Side-chain substitutions in a minibinder against a DUF4440 protein

A site that mixes nonpolar and charged side chains poses a double problem: a binder must cover the greasy surface while leaving nearby charges either solvated or paired. The target here, a DUF4440 domain-containing protein from Hyphomicrobiales, presented such a site, with aromatic and aliphatic residues among acidic ones. All structures and changes in binding were computed predictions, not laboratory measurements.

Target sequence: MTSKTDFWDLEKHFWTDGPGFYRDNMSRNAIMVFPAPVGLLSGQEIIDGIDDAPGWDDIEFEDRRKLEHGKFTVLSYRAGGRRTDGDSYSALCSTSYYKEGGRWKLFSHQQAVA

Starting minibinder, 87 residues: PSLFRRIAEVLMRLDRRIKRRLMRYVRRIMKARDEEEKRRLLRELLEYLKENADSEEMREAVEILDRDEDLFERVVEFFGGLHKYFR

The two are predicted to dock like this:
Amino acid sequence: MTSKTDFWDLEKHFWTDGPGFYRDNMSRNAIMVFPAPVGLLSGQEIIDGIDDAPGWDDIEFEDRRKLEHGKFTVLSYRAGGRRTDGDSYSALCSTSYYKEGGRWKLFSHQQAVA
Amino acid sequence: PSLFRRIAEVLMRLDRRIKRRLMRYVRRIMKARDEEEKRRLLRELLEYLKENADSEEMREAVEILDRDEDLFERVVEFFGGLHKYFR
Repeated sequence: MTSKTDFWDLEKHFWTDGPGFYRDNMSRNAIMVFPAPVGLLSGQEIIDGIDDAPGWDDIEFEDRRKLEHGKFTVLSYRAGGRRTDGDSYSALCSTSYYKEGGRWKLFSHQQAVA
Repeated sequence: PSLFRRIAEVLMRLDRRIKRRLMRYVRRIMKARDEEEKRRLLRELLEYLKENADSEEMREAVEILDRDEDLFERVVEFFGGLHKYFR
């Protein structure tokens, strides 16, 4: 019996799953920060942006850290992966989750290209 | 919001069929082997957008992109970033 949320599994789904997962598991007012020129995205802009993304075939998290404080859980990690179309990528990331109505929702996410 | 951001947002809301083709061009531009191929693909993308501009908002955006190549490149880089960082 699993009684606690596996935040690393949840985070991986945000990298590998489609917009349906975002609609179900992201706060409506979530914010994200990406390197220029993408910059700041929030809410529906995030959903619109991932609609035709190729997805990640192979994504791994290194140097993982988790901080829990009340209704917030914050992850930091190095992401390393390959897009479905073959491009590789590495970034330092943070993600915050906020517990809304008994469910953990992605609240913010930031990437710094490494 | 800046002109660049307004145009990017217009394109983000395009019909799924058109946006899928836009993203295919963006992927090719990101993988262009040299500047000549990149510019050729940019021109092809612009012509595709012109042929499929069926709203006043879209026609205005395409007109601006047609006359400002630097802005057009920045818009393409925005979509390349979405492709690179998302999902």

Each variant was compared with the parent sequence, meaning the best design up to that point.

Variant 1. Phe78Val + Leu82Arg + His83Leu altered binder helix 5. On the target, Phe78 had touched Pro37 and Val38, Leu82 had touched Val38 and Gly49, and His83 had met Pro54, Arg83 and Asp85. With these substitutions in place, the binder was predicted to underperform the parent sequence badly. No reliable complex emerged, and the loss could not be assigned to any one change.

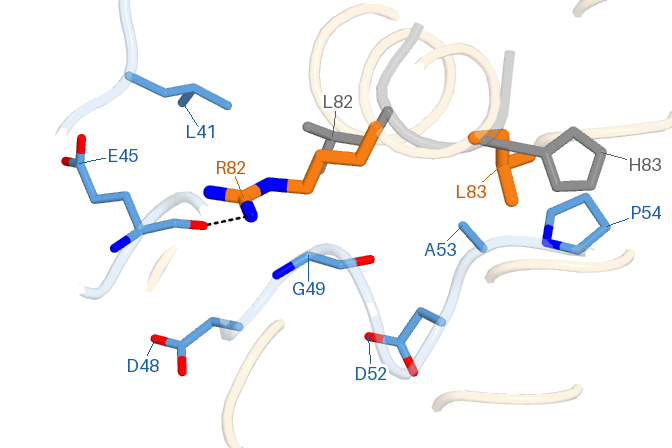
Leu82Arg and His83Leu near target Leu41, Gly49 and Pro54, with old side chains gray, new ones orange and target residues blue. In every panel, a dashed line is a polar contact in that particular model; the discussion ignores those that don't recur across predictions.

Variant 2. Met12Leu replaced a helix 1 residue that lay against target Glu45 and Asp48. The complex was predicted to hold together more tightly, and this variant became the parent sequence. Leu12 touched only Asp48. A less flexible side chain may have been cheaper to immobilize, although the contacts offered no clear explanation.

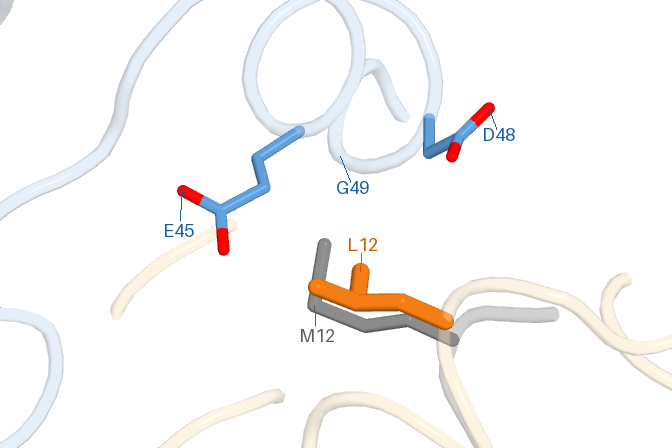
Met12Leu near target Glu45, Asp48 and Gly49.

Variant 3. Phe78Leu removed the aromatic ring that rested on target Val38. The variant's predicted engagement with the target faded sharply. It could not be placed with confidence, suggesting that hydrophobicity alone was insufficient at this position.

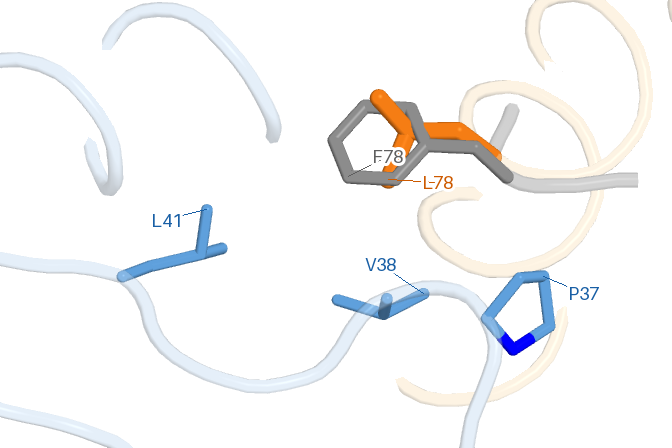
Phe78Leu near target Pro37, Val38 and Leu41.

Variant 4. Phe78Ile put a beta-branched side chain at the same contact with target Val38. Swapping it in gave a far weaker predicted binder, with no dependable pose. Isoleucine, like leucine, probably lacked the reach and flat face of the ring.

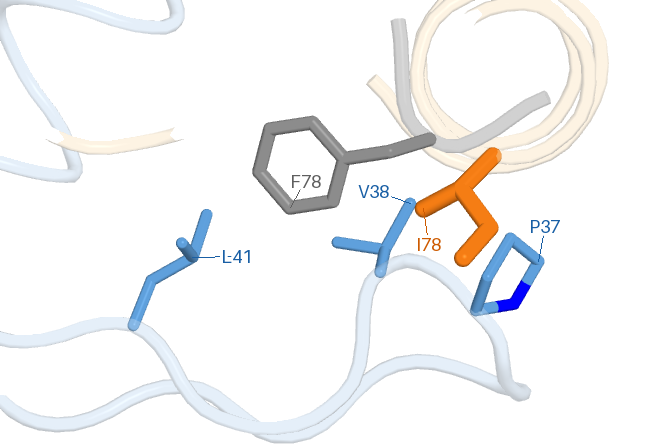
Phe78Ile, overlaid on the parent pose, near target Pro37, Val38 and Leu41.

Variant 5. Glu9Arg + His83Arg + Phe86Met changed helices 1 and 5. Glu9 had faced the like charge of target Glu45, His83 had hydrogen-bonded to target Asp51 and Arg83, and Phe86 had occupied a nonpolar patch including target Phe34, Ile46 and Ile50. When the binder took on all three, its predicted engagement was roughly preserved, and the parent sequence was kept. Arg9 formed a salt bridge with target Glu45 and Met86 stayed in the patch, but the binder's new Arg83 approached the target's Arg83. The attraction and repulsion may have cancelled.

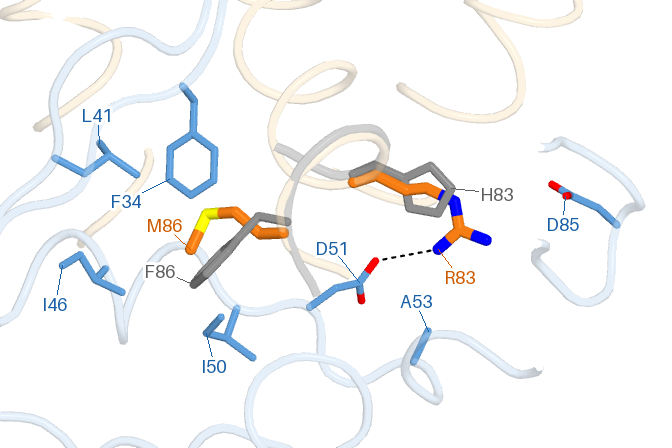
Phe86Met and His83Arg near target Phe34, Ile50, Asp51 and Asp85.

Variant 6. Leu82Lys introduced a charge where helix 5 leaned on target Val38. With lysine in place, the binder was predicted to fall far short of the parent sequence. No credible pose was found. As with arginine in variant 1, the cost of stripping water from a charge at a nonpolar contact was a plausible cause.

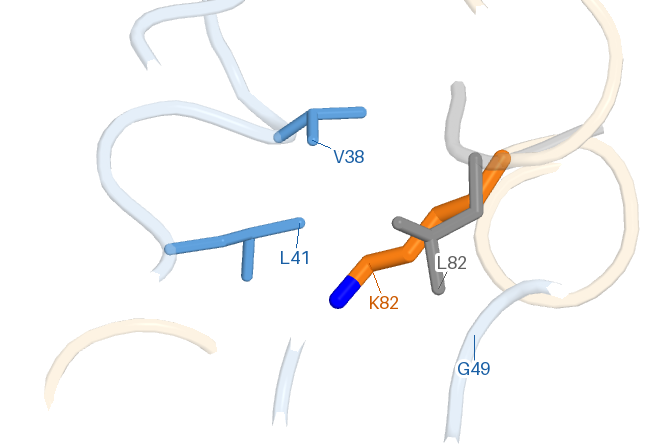
Leu82Lys near target Val38, Leu41 and Gly49.

Variant 7. Phe4Tyr + Tyr85Leu changed a helix 1 residue that grazed target Pro37 and a helix 5 residue nestled among target Phe34, Pro35, Val38, Tyr89 and Val113. The modelled complex was about as tight as before, and neither change was kept. Tyr4 hydrogen-bonded to the backbone of target Pro37, while Leu85 shifted toward target Gly49 and Ile50, taking over contacts from binder Phe86. The new bond or the rearrangement may have compensated for the missing tyrosine.

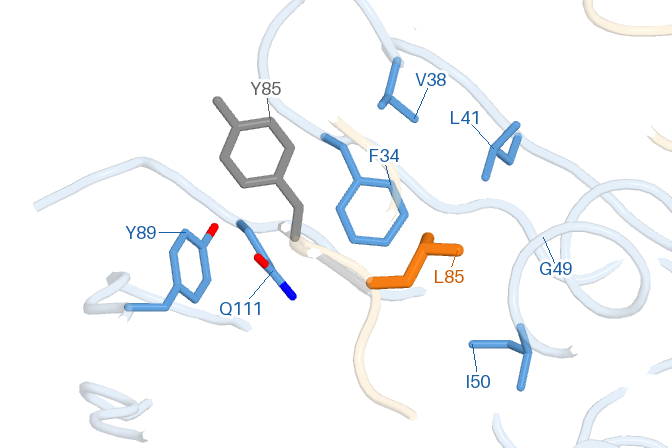
Tyr85Leu near target Phe34, Val38, Ile50 and Tyr89.

Variant 8. Phe4Glu + Arg16Lys + Phe78Asn altered, respectively, a glancing contact with target Pro37, a helix 2 salt bridge to target Asp52, and the ring on target Val38. Predicted engagement fell steeply, leaving no trustworthy pose. Earlier results made position 78 the likeliest cause, though it was not isolated here.

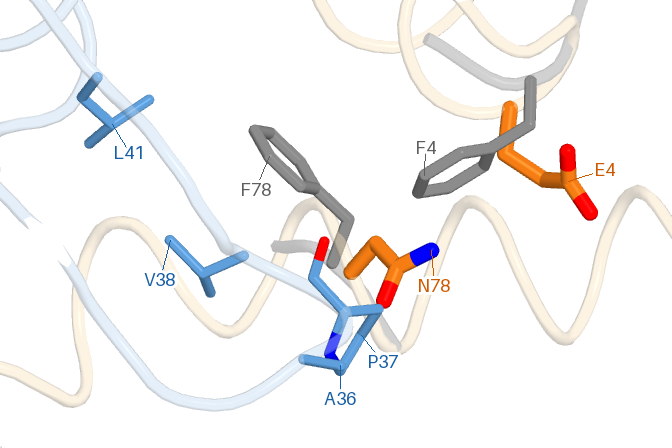
Phe78Asn and Phe4Glu, overlaid on the parent pose, near target Ala36, Pro37 and Val38.

Variant 9. Glu9Gln + Phe86Met + Arg87Asn replaced the acid near target Glu45, the ring in the nonpolar patch, and the terminal arginine, which touched target Asp17, Ile50 and Gly55 but lay close to target Arg83. Swapping these in gave a stronger predicted binder, which became the parent sequence. Gln9 hydrogen-bonded to target Glu45, Met86 occupied the patch, and Asn87 bonded to the target backbone at Asp17 and Gly55. Relief of like-charge repulsion probably helped, but the individual contributions were not separable.

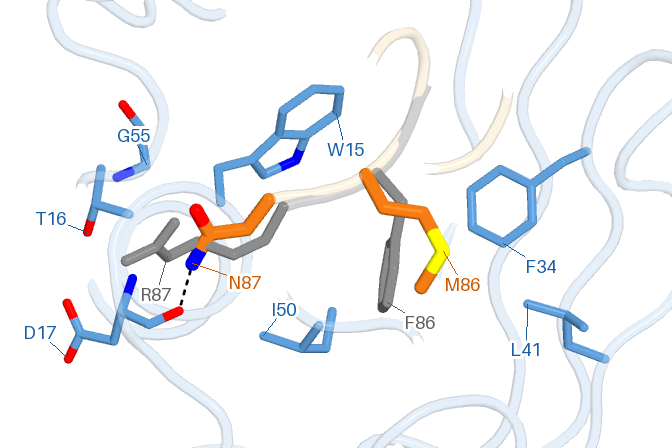
Arg87Asn and Phe86Met near target Asp17, Phe34, Ile50 and Gly55.

Variant 10. Glu77Asn + His83Ala changed helix 5, where Glu77 brushed target Pro37 and His83 lay against target Arg83. Once the binder took on both, its predicted engagement was enhanced, and the pair was carried forward. Asn77 remained peripheral, Ala83 kept a main-chain hydrogen bond to target Arg83, and binder Tyr85 gained a bond to the backbone of target Ala36. Either substitution might have let the helix settle better.

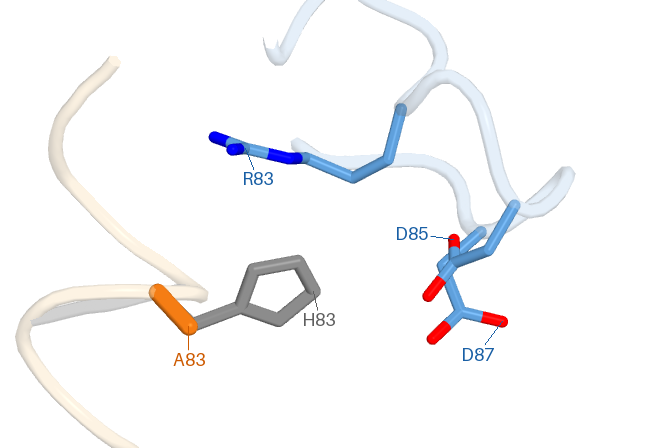
His83Ala near target Arg83, Asp85 and Asp87.

Variant 11. Phe78Val + Met86Leu altered the ring on target Val38 and Leu41 and the methionine against target Phe34, Leu41 and Ile50. With both in place, the binder was predicted to underperform the parent sequence by a wide margin. Its position was unresolved. Loss of the ring could have sufficed, so leucine at position 86 could not be judged.

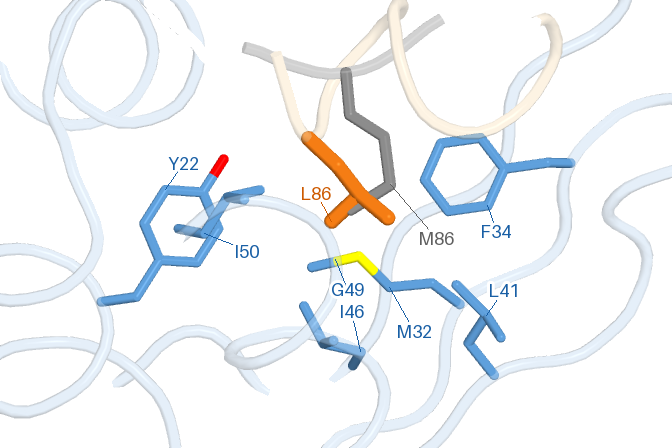
Met86Leu near target Phe34, Leu41, Ile46 and Ile50.

Variant 12. Leu42Arg changed a helix 3 residue with no persistent target contact. The complex was predicted to be tighter, and the substitution entered the parent sequence. Arg42 made no lasting contact either, so the interface did not explain the gain.

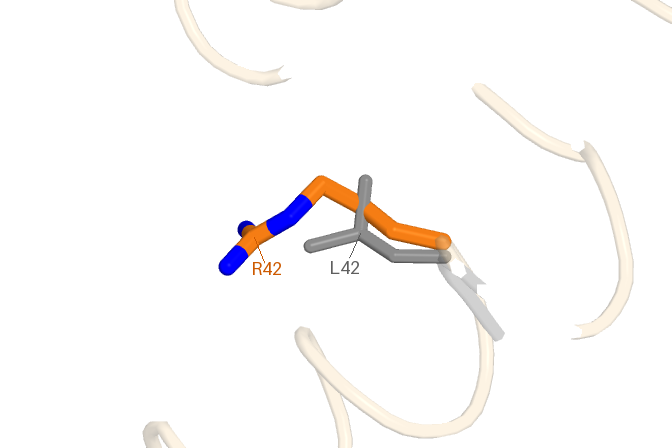
Leu42Arg, with no target residue near enough to be drawn.

Variant 13. Lys19His + Tyr85Phe replaced a helix 2 lysine bonded to the backbone of target Asp48 and the tyrosine bonded to that of target Ala36. The variant's computed engagement dropped greatly, and no reliable pose remained. Losing either hydrogen bond could have been responsible.

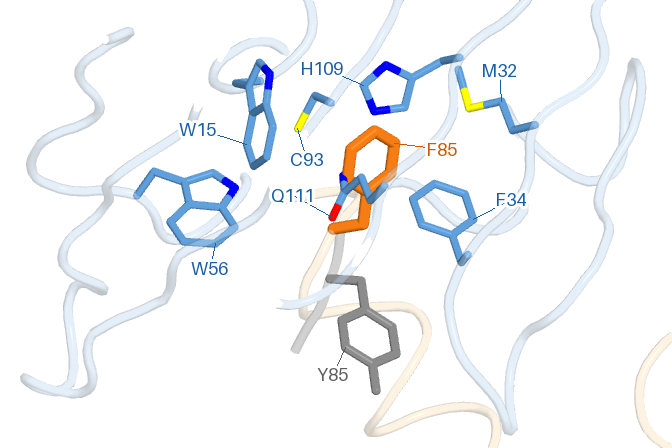
Tyr85Phe, overlaid on the parent pose, near target Trp15, Phe34 and Gln111.

Variant 14. Arg5His shortened a helix 1 residue that formed a salt bridge with target Glu45 and hydrogen-bonded to the target backbone at Val38 and Leu40. The swap left a much weaker predicted binder. His5 made a hydrogen bond to Glu45 but lost the backbone contacts and the salt bridge, presumably because histidine is short and mostly uncharged.

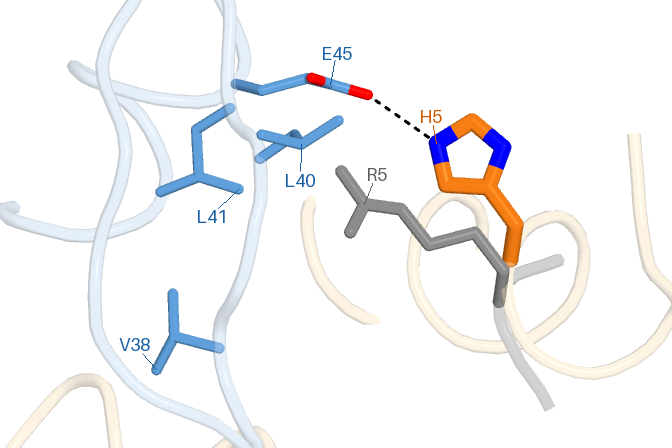
Arg5His near target Val38, Leu40 and Glu45.

Variant 15. Arg5Lys + Asn87Asp changed that same arginine and the terminal asparagine, now bonded to the target backbone at Gly49 and Asp51. When the binder took on this pair, its predicted engagement was severely impaired, with no convincing pose. Lysine lacks arginine's broad array of hydrogen-bond donors, and aspartate cannot donate to backbone carbonyls and might have repelled target Asp51. Either change could have accounted for the loss.

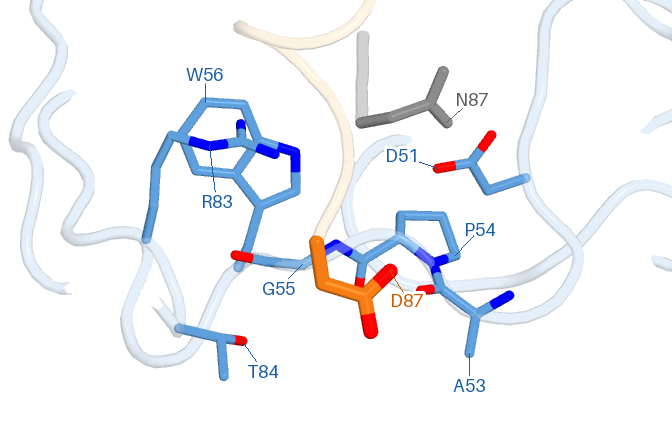
Asn87Asp, overlaid on the parent pose, near target Asp51, Gly55 and Arg83.

Variant 16. Phe78Asn, this time alone, replaced the ring on target Val38 with a small amide. With it in place, the binder was predicted to trail far behind the parent sequence and could not be positioned reliably. This supported the inference that the contact needed a large nonpolar face.

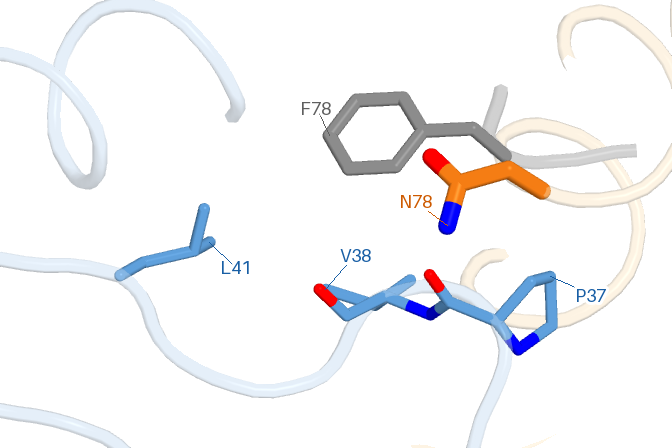
Phe78Asn, overlaid on the parent pose, near target Pro37, Val38 and Leu41.

Variant 17. Tyr85Phe alone removed the hydroxyl bonded to the backbone of target Ala36, sparing the ring that touched target Phe34 and Tyr89. The complex was predicted to be far less tight, and its geometry was uncertain. The hydroxyl probably anchored this arrangement of helix 5; variant 7 had done without it, but in an earlier sequence, with another substitution and shifted contacts.

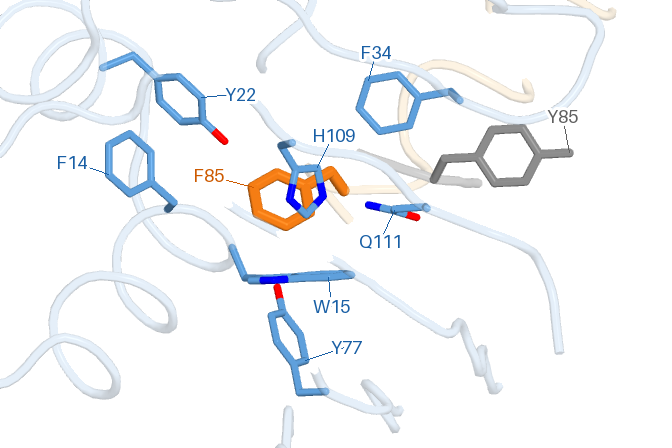
Tyr85Phe, overlaid on the parent pose, near target Phe14, Phe34 and Gln111.

Variant 18. Asn87Tyr enlarged the terminal residue, which lay against target Ile50 and Asp51 and bonded to the neighboring backbone. Predicted engagement weakened greatly. Tyr87 moved in among target Trp15, Tyr22, Met32 and Leu106 and hydrogen-bonded to target Glu11, Thr95 and His109. Meanwhile, binder Arg5 lost its bond to target Val38, and binder Arg16 lost its salt bridge to target Asp52. Burying the ring apparently came at the expense of contacts elsewhere.

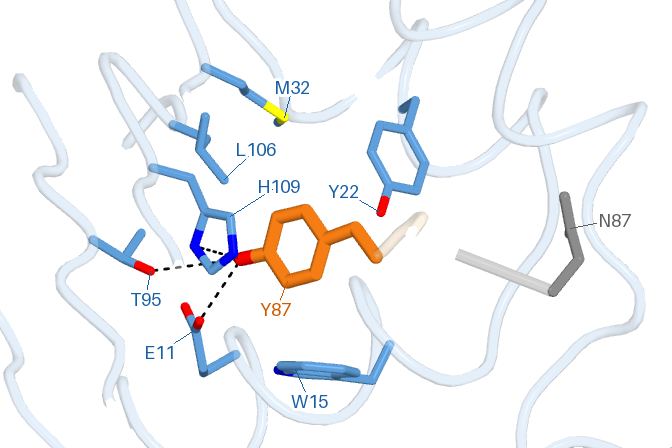
Asn87Tyr, with the parent overlaid on the new pose, near target Glu11, Trp15, Tyr22 and His109.

The best design was variant 12, carrying Glu9Gln + Met12Leu + Leu42Arg + Glu77Asn + His83Ala + Phe86Met + Arg87Asn. It was predicted to bind far better than the starting design, through a confidently modelled interface.

Final sequence: PSLFRRIAQVLLRLDRRIKRRLMRYVRRIMKARDEEEKRRLRRELLEYLKENADSEEMREAVEILDRDEDLFERVVNFFGGLAKYMN

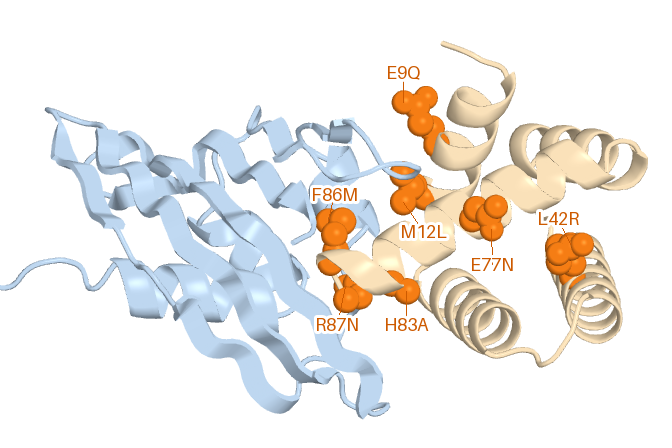
The final complex, with the target pale blue, the binder pale orange and side chains that differ from the start as orange spheres.

For this target, the predictions favored a nonpolar face on binder helix 5: aromatic Phe78 and aliphatic Leu82 against target Val38, Tyr85 with its hydroxyl reaching the target backbone, and methionine or phenylalanine at position 86 against target Phe34 and Ile50. Around this face they favored Arg5, linking target Glu45 to the nearby backbone, and leucine at position 12. Neutral amides at positions 9 and 87 and alanine at 83 were also favored, though only in combination with other changes. On helix 2, Arg16, Arg20, Arg27 and Lys31 paired with target aspartates, but none was varied alone. The predictions argued against smaller side chains at position 78, a positive charge at 82, phenylalanine at 85, histidine at 5, and tyrosine at 87, however extensive its new contacts appeared.